Q: The target is a lipoate-protein ligase from Thermoprotei, possibly just one domain of it: MKVVVGEVKAQKGVIRTKIACMNKEWRIEFTGDFMVYPEEIVFQLEEELGGSPMTLDYYILKIQTILSKAELFGCTVDDFVSSFQKAFSEASRVCLEY

The starting design is a 79-residue minibinder: NLKQQLQQLQAQMSKEQQEKIFNQMKEIMEELFESPLSFEEIQKLAFKKFKEVFKSNGLPAPSDELINFMFYGRSDEDQ

The two are predicted to dock like this:
Amino acid sequence: MKVVVGEVKAQKGVIRTKIACMNKEWRIEFTGDFMVYPEEIVFQLEEELGGSPMTLDYYILKIQTILSKAELFGCTVDDFVSSFQKAFSEASRVCLEY
Amino acid sequence: NLKQQLQQLQAQMSKEQQEKIFNQMKEIMEELFESPLSFEEIQKLAFKKFKEVFKSNGLPAPSDELINFMFYGRSDEDQ
């Protein structure tokens, strides 16, 4: 299993996307110095992004659509997208060699 | 069971009270994130202020665990 990280600055610290890949399956996790209400939206997002790798445009649309249903504090939807794009770039290089 | 605790707390509130309390918590969060406080200081103070919001509305104060269940927040310091 390989893990890559994309990180961007936000209002009170960092927003971080972690992508773990193994056997052509990706698992996505968001962490950082922010809060989201309700909590379940972030878990839904992580679940819906996971699975077989997709295009960057697919992921960006999912992030924007799902987070539009939440209240964000200390971050923006663009912060999530930016951190994901950085992690996606690394995952595309590291996870696609096989 | 934190989901059951949340449901029990919500059952004590009218729709109007739920909206009022949510808006009060939202205003607190907006104010705290606009302040010079660090994220750690914001989390600690927010939980304290949320308990005060519930008490001021005649409701039992939720535990720290229940408040944390309501809001997503995860630091990388957790291993």

Where do they meet?

A: On the target's strand residues Glu29 to Tyr37, the helix carrying Glu39 and Phe43, a loop with Gln11 and Lys12, and nearby Arg16, Glu71 and Phe73. All structures and effects on binding here are computed by a prediction model, not measured in a laboratory. Substitutions are always in the binder, and each design is compared with its parent, the best so far.

Q: Loop residue Gly73 grazes the target's Phe34. What does Gly73 to Pro do?

A: Predicted affinity is essentially unchanged, so the parent stays. Proline rests on the target's Met35, but the binder's Met70 loses its backbone hydrogen bond to the target's Glu39, perhaps an even trade.

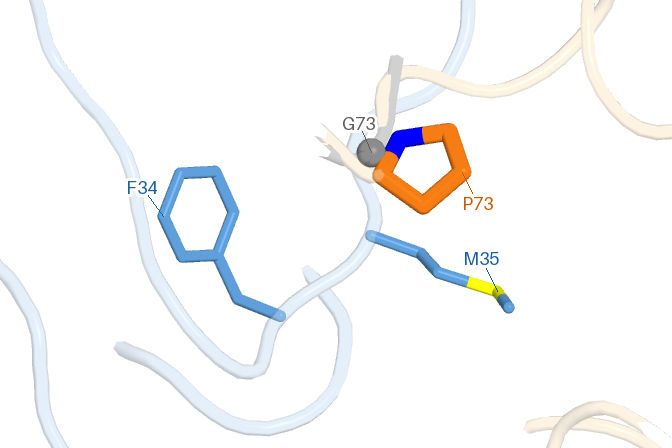
Gly73 to Pro near the target's Phe34 and Met35, with the old side chain gray, the new one orange and target residues blue. Dashes in these pictures mark polar contacts in a single prediction; the text counts only contacts that most of the models share.

Q: What about Glu34 to Phe, Arg74 to Asp and Asp76 to Glu? On the target, Glu34 brushes Gln11, Arg74 bonds backbone to backbone with Gly32, and Asp76 pairs with Arg16 and Lys18 and hydrogen-bonds to Thr31.

A: Predicted affinity decreases, and the design is dropped. No reliable pose emerges. An acid near the target's Glu29 might be repelled, but no substitution is isolated.

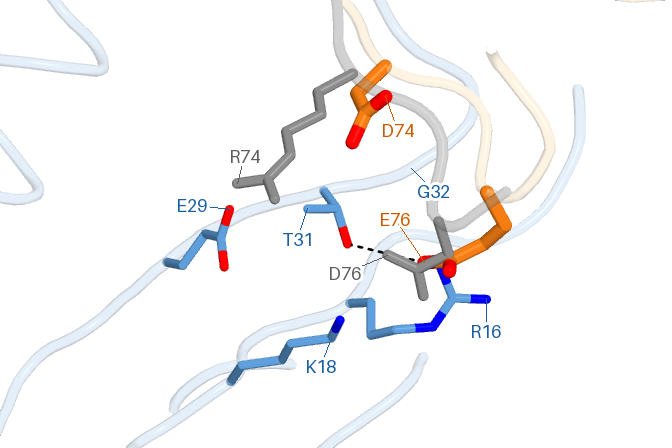
Arg74 to Asp and Asp76 to Glu, with the target's Arg16, Lys18, Glu29, Thr31 and Gly32.

Q: And Gln10 to Lys with Tyr72 to Phe? Gln10 has no lasting contact. Tyr72 hydrogen-bonds to the target's backbone at Phe30 and Val36 and lies against its Phe34, Glu39, Val42 and Phe43.

A: The predicted effect is neutral, and the parent stands. Phe72 leaves those partners for the target's Met35, while Lys10 forms a salt bridge with the target's Glu40. New contacts may offset the lost ones.

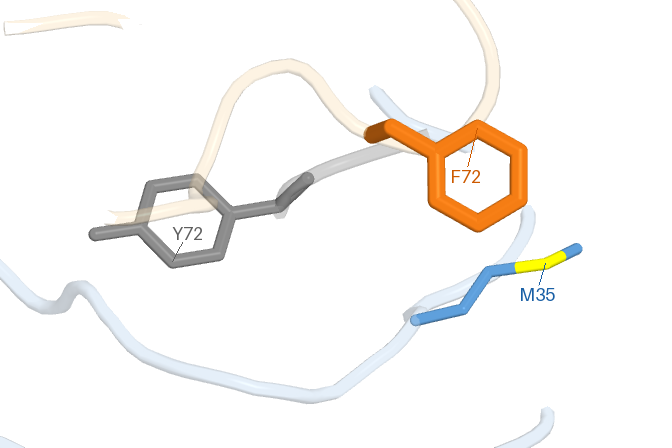
Tyr72 to Phe beside the target's Met35, with the old binder laid onto the new pose.

Q: Phe69 skims the target's Glu39, and Arg74 holds the backbone of its Gly32. What follows from Phe69 to Arg and Arg74 to Lys?

A: The design is predicted to bind more tightly and becomes the parent. Arg69 forms a salt bridge with the target's Glu39. Lys74 keeps the backbone bond, pairs with the target's Glu29 and rests on its Thr31. Matching these acids probably helps, though the credit cannot be divided.

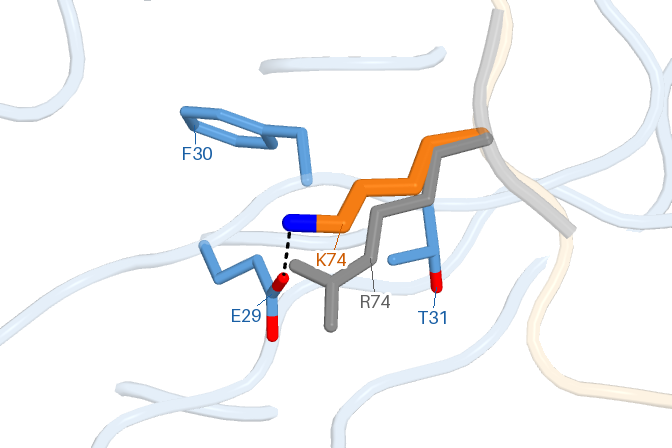
Arg74 to Lys, with the target's Glu29, Phe30 and Thr31.

Q: How about Glu30 to Asp, Leu32 to Tyr and Pro36 to Val? Glu30 now leans on the target's Phe73, and the other two graze its Lys12.

A: Predicted affinity hardly moves, so none is kept. All three new residues touch the target only lightly. The binder's Tyr72 gains a hydrogen bond to the target's Glu46, possibly balancing the salt bridge Lys26 loses with the target's Glu71.

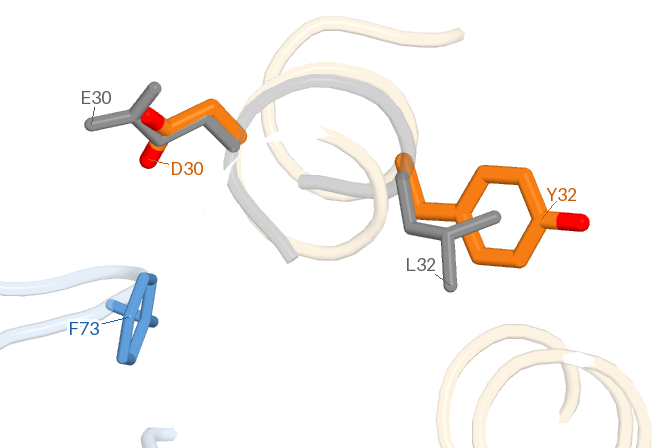
Glu30 to Asp and Leu32 to Tyr, with the target's Phe73.

Q: Take Met29 to Glu, Tyr72 to Lys and Asp76 to Glu. Met29 lies on the target's Met35 and Phe73, Tyr72 sits between its strand and helix, and Asp76 pairs with its Arg16 and Lys18.

A: The predicted effect is strongly negative, and all are discarded. The binder has no dependable placement. Putting charges into two largely nonpolar spots is a plausible cause.

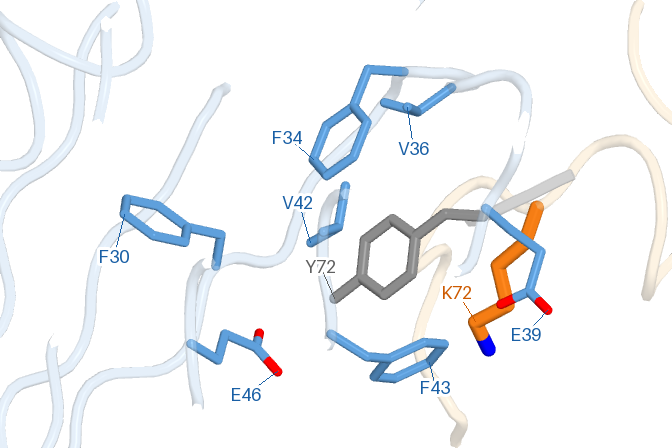
Tyr72 to Lys among the target's Phe30, Phe34, Val36, Glu39, Val42, Phe43 and Glu46.

Q: What of Lys74 to Tyr alone, where lysine engages the target's Glu29, Thr31 and Gly32?

A: It is predicted to impair binding, so lysine stays. Tyrosine makes neither the salt bridge nor the backbone bond, and Asp76 loses the target's Lys18. A flexible, positive side chain seems to suit this strand better.

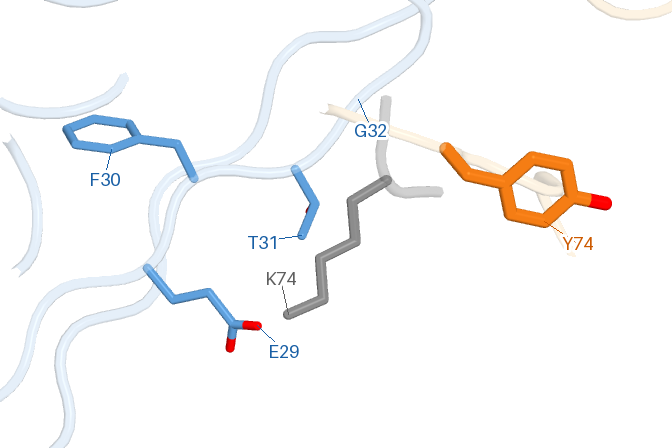
Lys74 to Tyr, with the target's Glu29, Phe30, Thr31 and Gly32.

Q: Gly73 still brushes the target's Phe34. How does Gly73 to Pro fare in this parent?

A: Here predicted affinity decreases, and glycine is retained. Proline adds no firm contact, and neighboring Tyr72 stops packing against the target's Val36. Its rigid ring may hinder the loop's fit in this background.

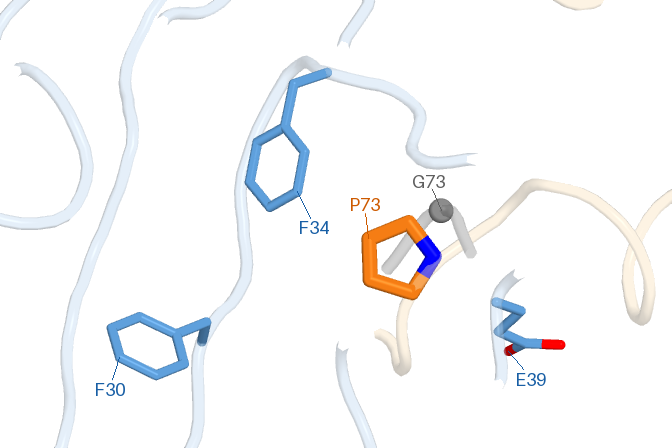
Gly73 to Pro, with the target's Phe30, Phe34 and Glu39.

Q: Consider Phe22 to Ile, Glu34 to Asn and Glu40 to Lys. Phe22 lies against the target's Tyr37 and Glu71, Glu34 skims its Gln11, and Glu40 makes no regular contact.

A: Together they are predicted to stabilize the complex, giving a new parent. Ile22 keeps the target's Tyr37, which Lys26 now also touches, while Asn34 and Lys40 add no firm contacts. Removing two acids may suit an acid-rich site, but the contacts do not settle the cause.

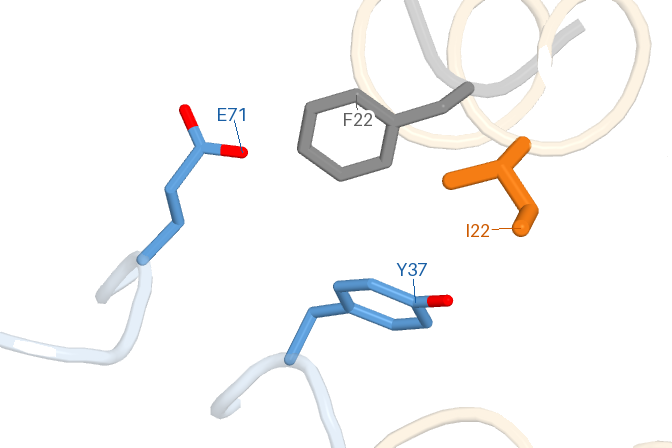
Phe22 to Ile, with the target's Tyr37 and Glu71.

Q: And Met29 to Ala with Gly73 to Pro? Met29 covers the target's Met35 and Phe73, and Gly73 lightly touches its Phe34 and Met35.

A: This design is predicted to bind more weakly and is set aside. Alanine keeps both partners, but the binder's Phe71 loses the target's Tyr37 and Phe73. Proline may be disturbing the loop, though its share is not isolated.

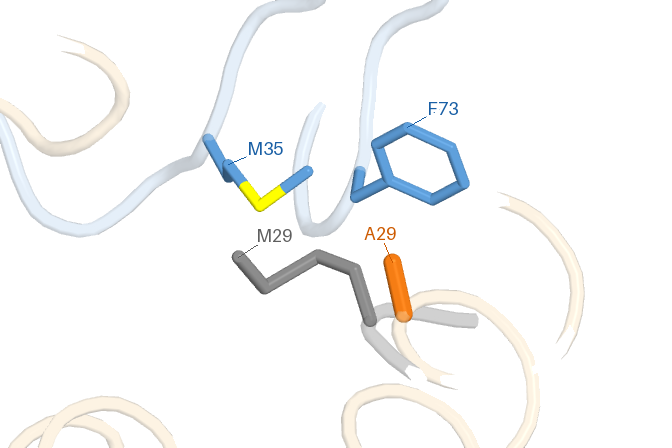
Met29 to Ala, with the target's Met35 and Phe73.

Q: Phe39, in the third helix, rests on the target's Asp33, Phe34 and Met35. What does Phe39 to Val do?

A: The predicted effect is negative, so phenylalanine stays. Valine touches the target's Lys12 and Asp33 but loses its Phe34 and Met35. It is probably too short to cover that nonpolar stretch.

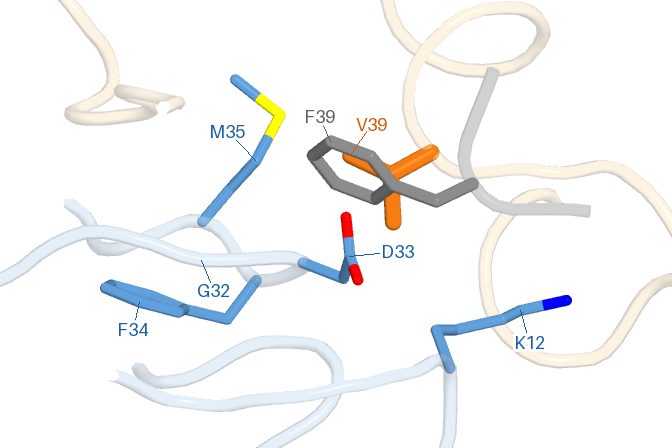
Phe39 to Val, with the target's Lys12 and Gly32 through Met35.

Q: What about Leu37 to Met, Phe39 to Tyr and Ile42 to Tyr? Phe39 covers that same stretch, while Leu37's backbone and Ile42's side chain meet the target's Lys12.

A: Predicted affinity decreases sharply, and the parent stands. No convincing pose is found. Two tyrosines could crowd this corner, but that is conjecture.

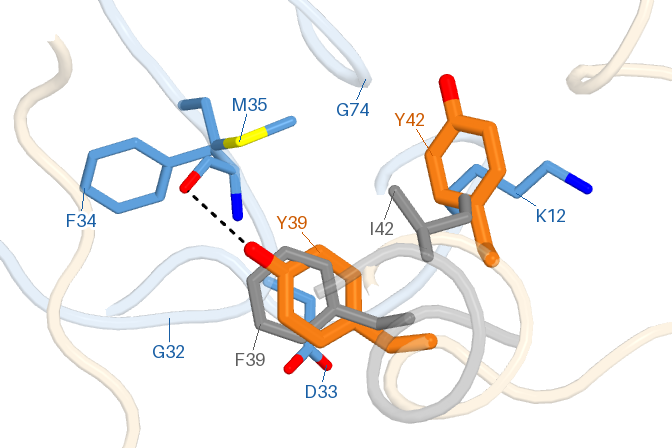
Phe39 to Tyr and Ile42 to Tyr, with the target's Lys12, Gly32 through Met35, and Gly74.

Q: And Met29 to Gly alone, where methionine contacts the target's Met35 and Phe73?

A: Predicted affinity increases, and this becomes the parent. Glycine scarcely reaches the target, yet along the same helix Ile22 gains the target's Glu71, Met25 its Tyr37, and Asn34 a hydrogen bond to its Gln11. Some other packing is lost, but removing bulk may let the helix settle better. If so, alanine's earlier result could owe more to the accompanying proline.

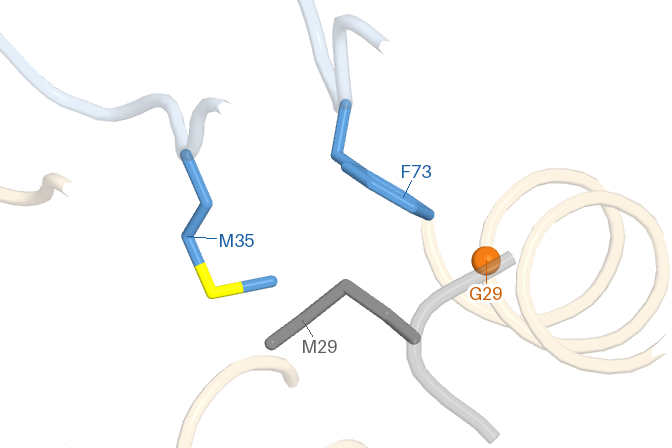
Met29 to Gly, with the target's Met35 and Phe73.

Q: Gln43 now sits against the target's Met35. How does Gln43 to Met do?

A: It is predicted to destabilize the complex and is not kept. Methionine touches the same partner, while Tyr72 loses its hydrogen bond to the target's Glu46. The local contacts offer no clear explanation.

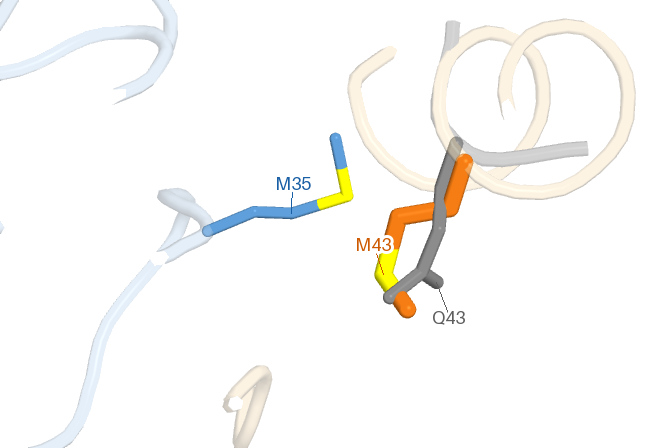
Gln43 to Met beside the target's Met35.

Q: What happens with Met25 to Ala and Gly73 to Pro? Met25 leans on the target's Tyr37, and Gly73 grazes its Phe34.

A: The pair is predicted to impair binding severely and is dropped. Ala25 no longer reaches the target. The binder's Gln43 and Phe47 lose the target's Met35, and Phe50 loses its Phe73. The nonpolar face seems to loosen, and either substitution could contribute.

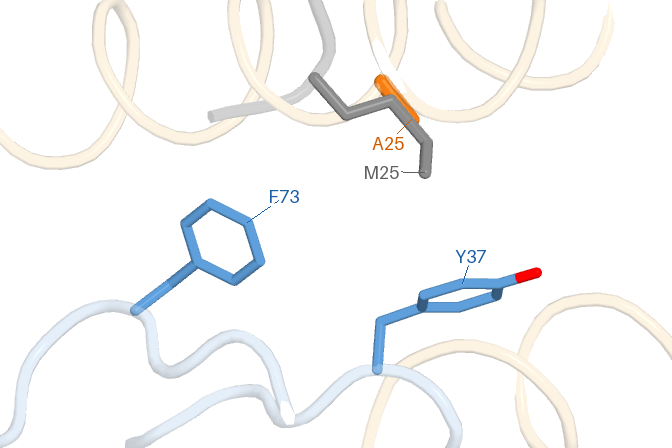
Met25 to Ala, with the target's Tyr37 and Phe73.

Q: Take Gln10 to Lys, Arg69 to Tyr and Gly73 to Pro. Gln10 has no regular partner, Arg69 pairs with the target's Glu39, and Gly73 brushes its Phe34.

A: The design is predicted to bind far more weakly, so the parent stays. Lys10 reaches the target's Glu40, but Tyr69 merely rests on its Glu39. Tyr72 and Lys74, flanking the proline, lose their backbone bonds to the target's Val36 and Gly32. Those losses probably outweigh the new salt bridge.

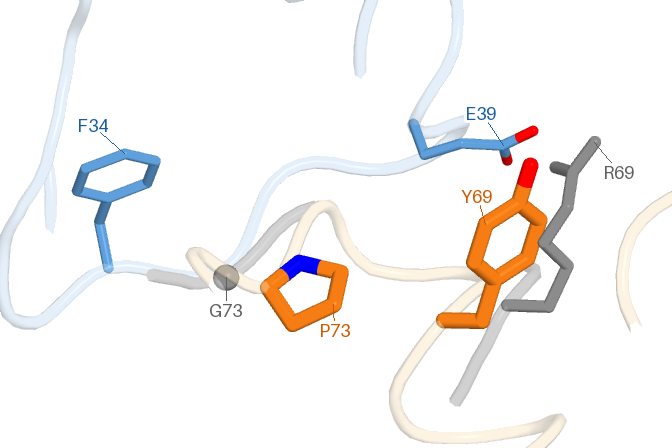
Arg69 to Tyr and Gly73 to Pro, with the target's Phe34 and Glu39.

Q: How about Pro36 to Ile, Met70 to Trp and Asp76 to Glu? On the target, Pro36 skims Lys12, Met70 touches Tyr37 and bonds to Glu39's backbone, and Asp76 pairs with Arg16.

A: The predicted effect is strongly negative, and none is adopted. Ile36 stays marginal and Glu76 loses its partner. Trp70 spreads over the target's Met35, Tyr37 and Glu39, and its backbone bond shifts to the target's Val36. The binder's Phe39 and Gln43 lose that Met35, so the bulky ring may be displacing the binder.

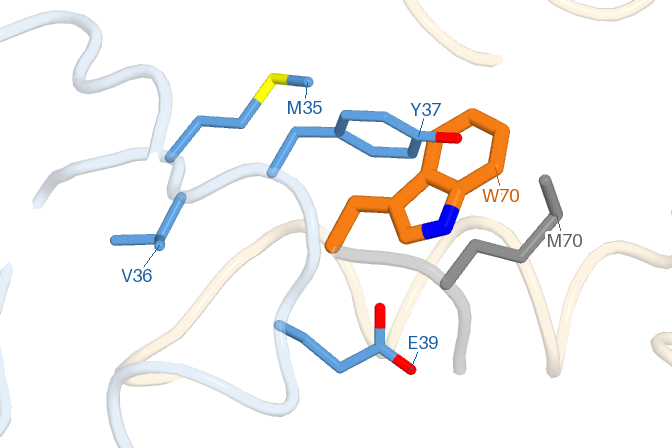
Met70 to Trp with the target's Met35, Val36, Tyr37 and Glu39, the old binder laid onto the new pose.

Q: And Phe33 to Leu, Arg69 to Gln and Phe71 to Leu? On the target, Phe33 makes a backbone hydrogen bond with Gln11 and covers Lys12, Met35, Phe73 and Gly74. Arg69 pairs with its Glu39, and Phe71 lies on its Tyr37 and Phe73.

A: Predicted affinity decreases greatly, and the parent stands. Leu33 keeps only the target's Gln11 and Gly74, Leu71 only its Tyr37, and Gln69 cannot form the salt bridge. Less aromatic coverage and the lost charge may both matter.

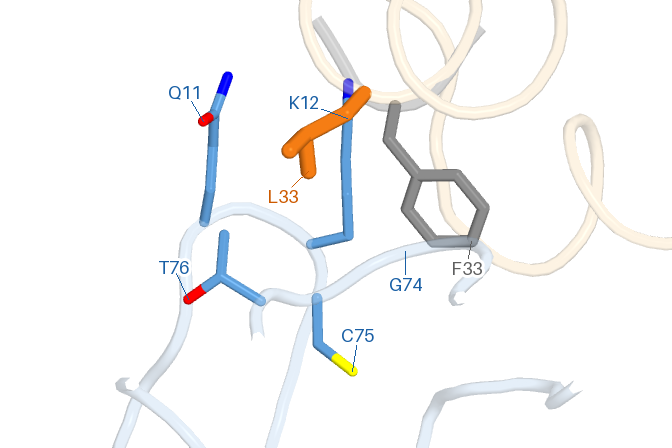
Phe33 to Leu with the target's Gln11, Lys12, Gly74, Cys75 and Thr76, the old binder laid onto the new pose.

Q: Which design is best overall?

A: The one carrying Phe22 to Ile, Met29 to Gly, Glu34 to Asn, Glu40 to Lys, Phe69 to Arg and Arg74 to Lys. It is predicted to bind much more tightly than the start, with a confidently modelled interface: NLKQQLQQLQAQMSKEQQEKIINQMKEIGEELFNSPLSFKEIQKLAFKKFKEVFKSNGLPAPSDELINRMFYGKSDEDQ

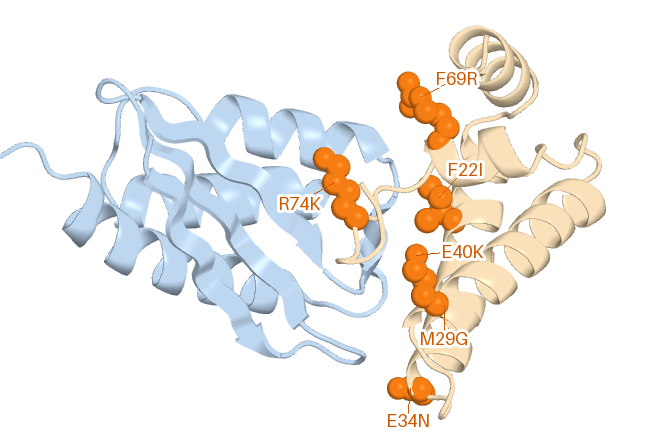
The final complex, with the target pale blue, the binder pale orange and side chains that differ from the start as orange spheres.

Q: What does this target want from a binder?

A: The predictions favor nonpolar cover for the target's Met35, Tyr37 and Phe73, supplied by the binder's Ile22, Met25 and phenylalanines 33, 39, 47, 50 and 71, with glycine leaving room at 29. They also favor matched charges: the binder's Lys26, Arg69, Lys74 and Asp76 face the target's Glu71, Glu39, Glu29 and Arg16, respectively. Met70, Tyr72 and Lys74 hydrogen-bond to the target's backbone, although a design with Phe72 and Lys10 holds level.

They argue against valine at binder position 39, methionine at 43, tyrosine at 74 and, in the improved designs, proline at 73. Glutamate at 76, a neutral residue at 69, tryptophan at 70 and charges at 29 or 72 also look unfavorable, but appear only alongside other substitutions.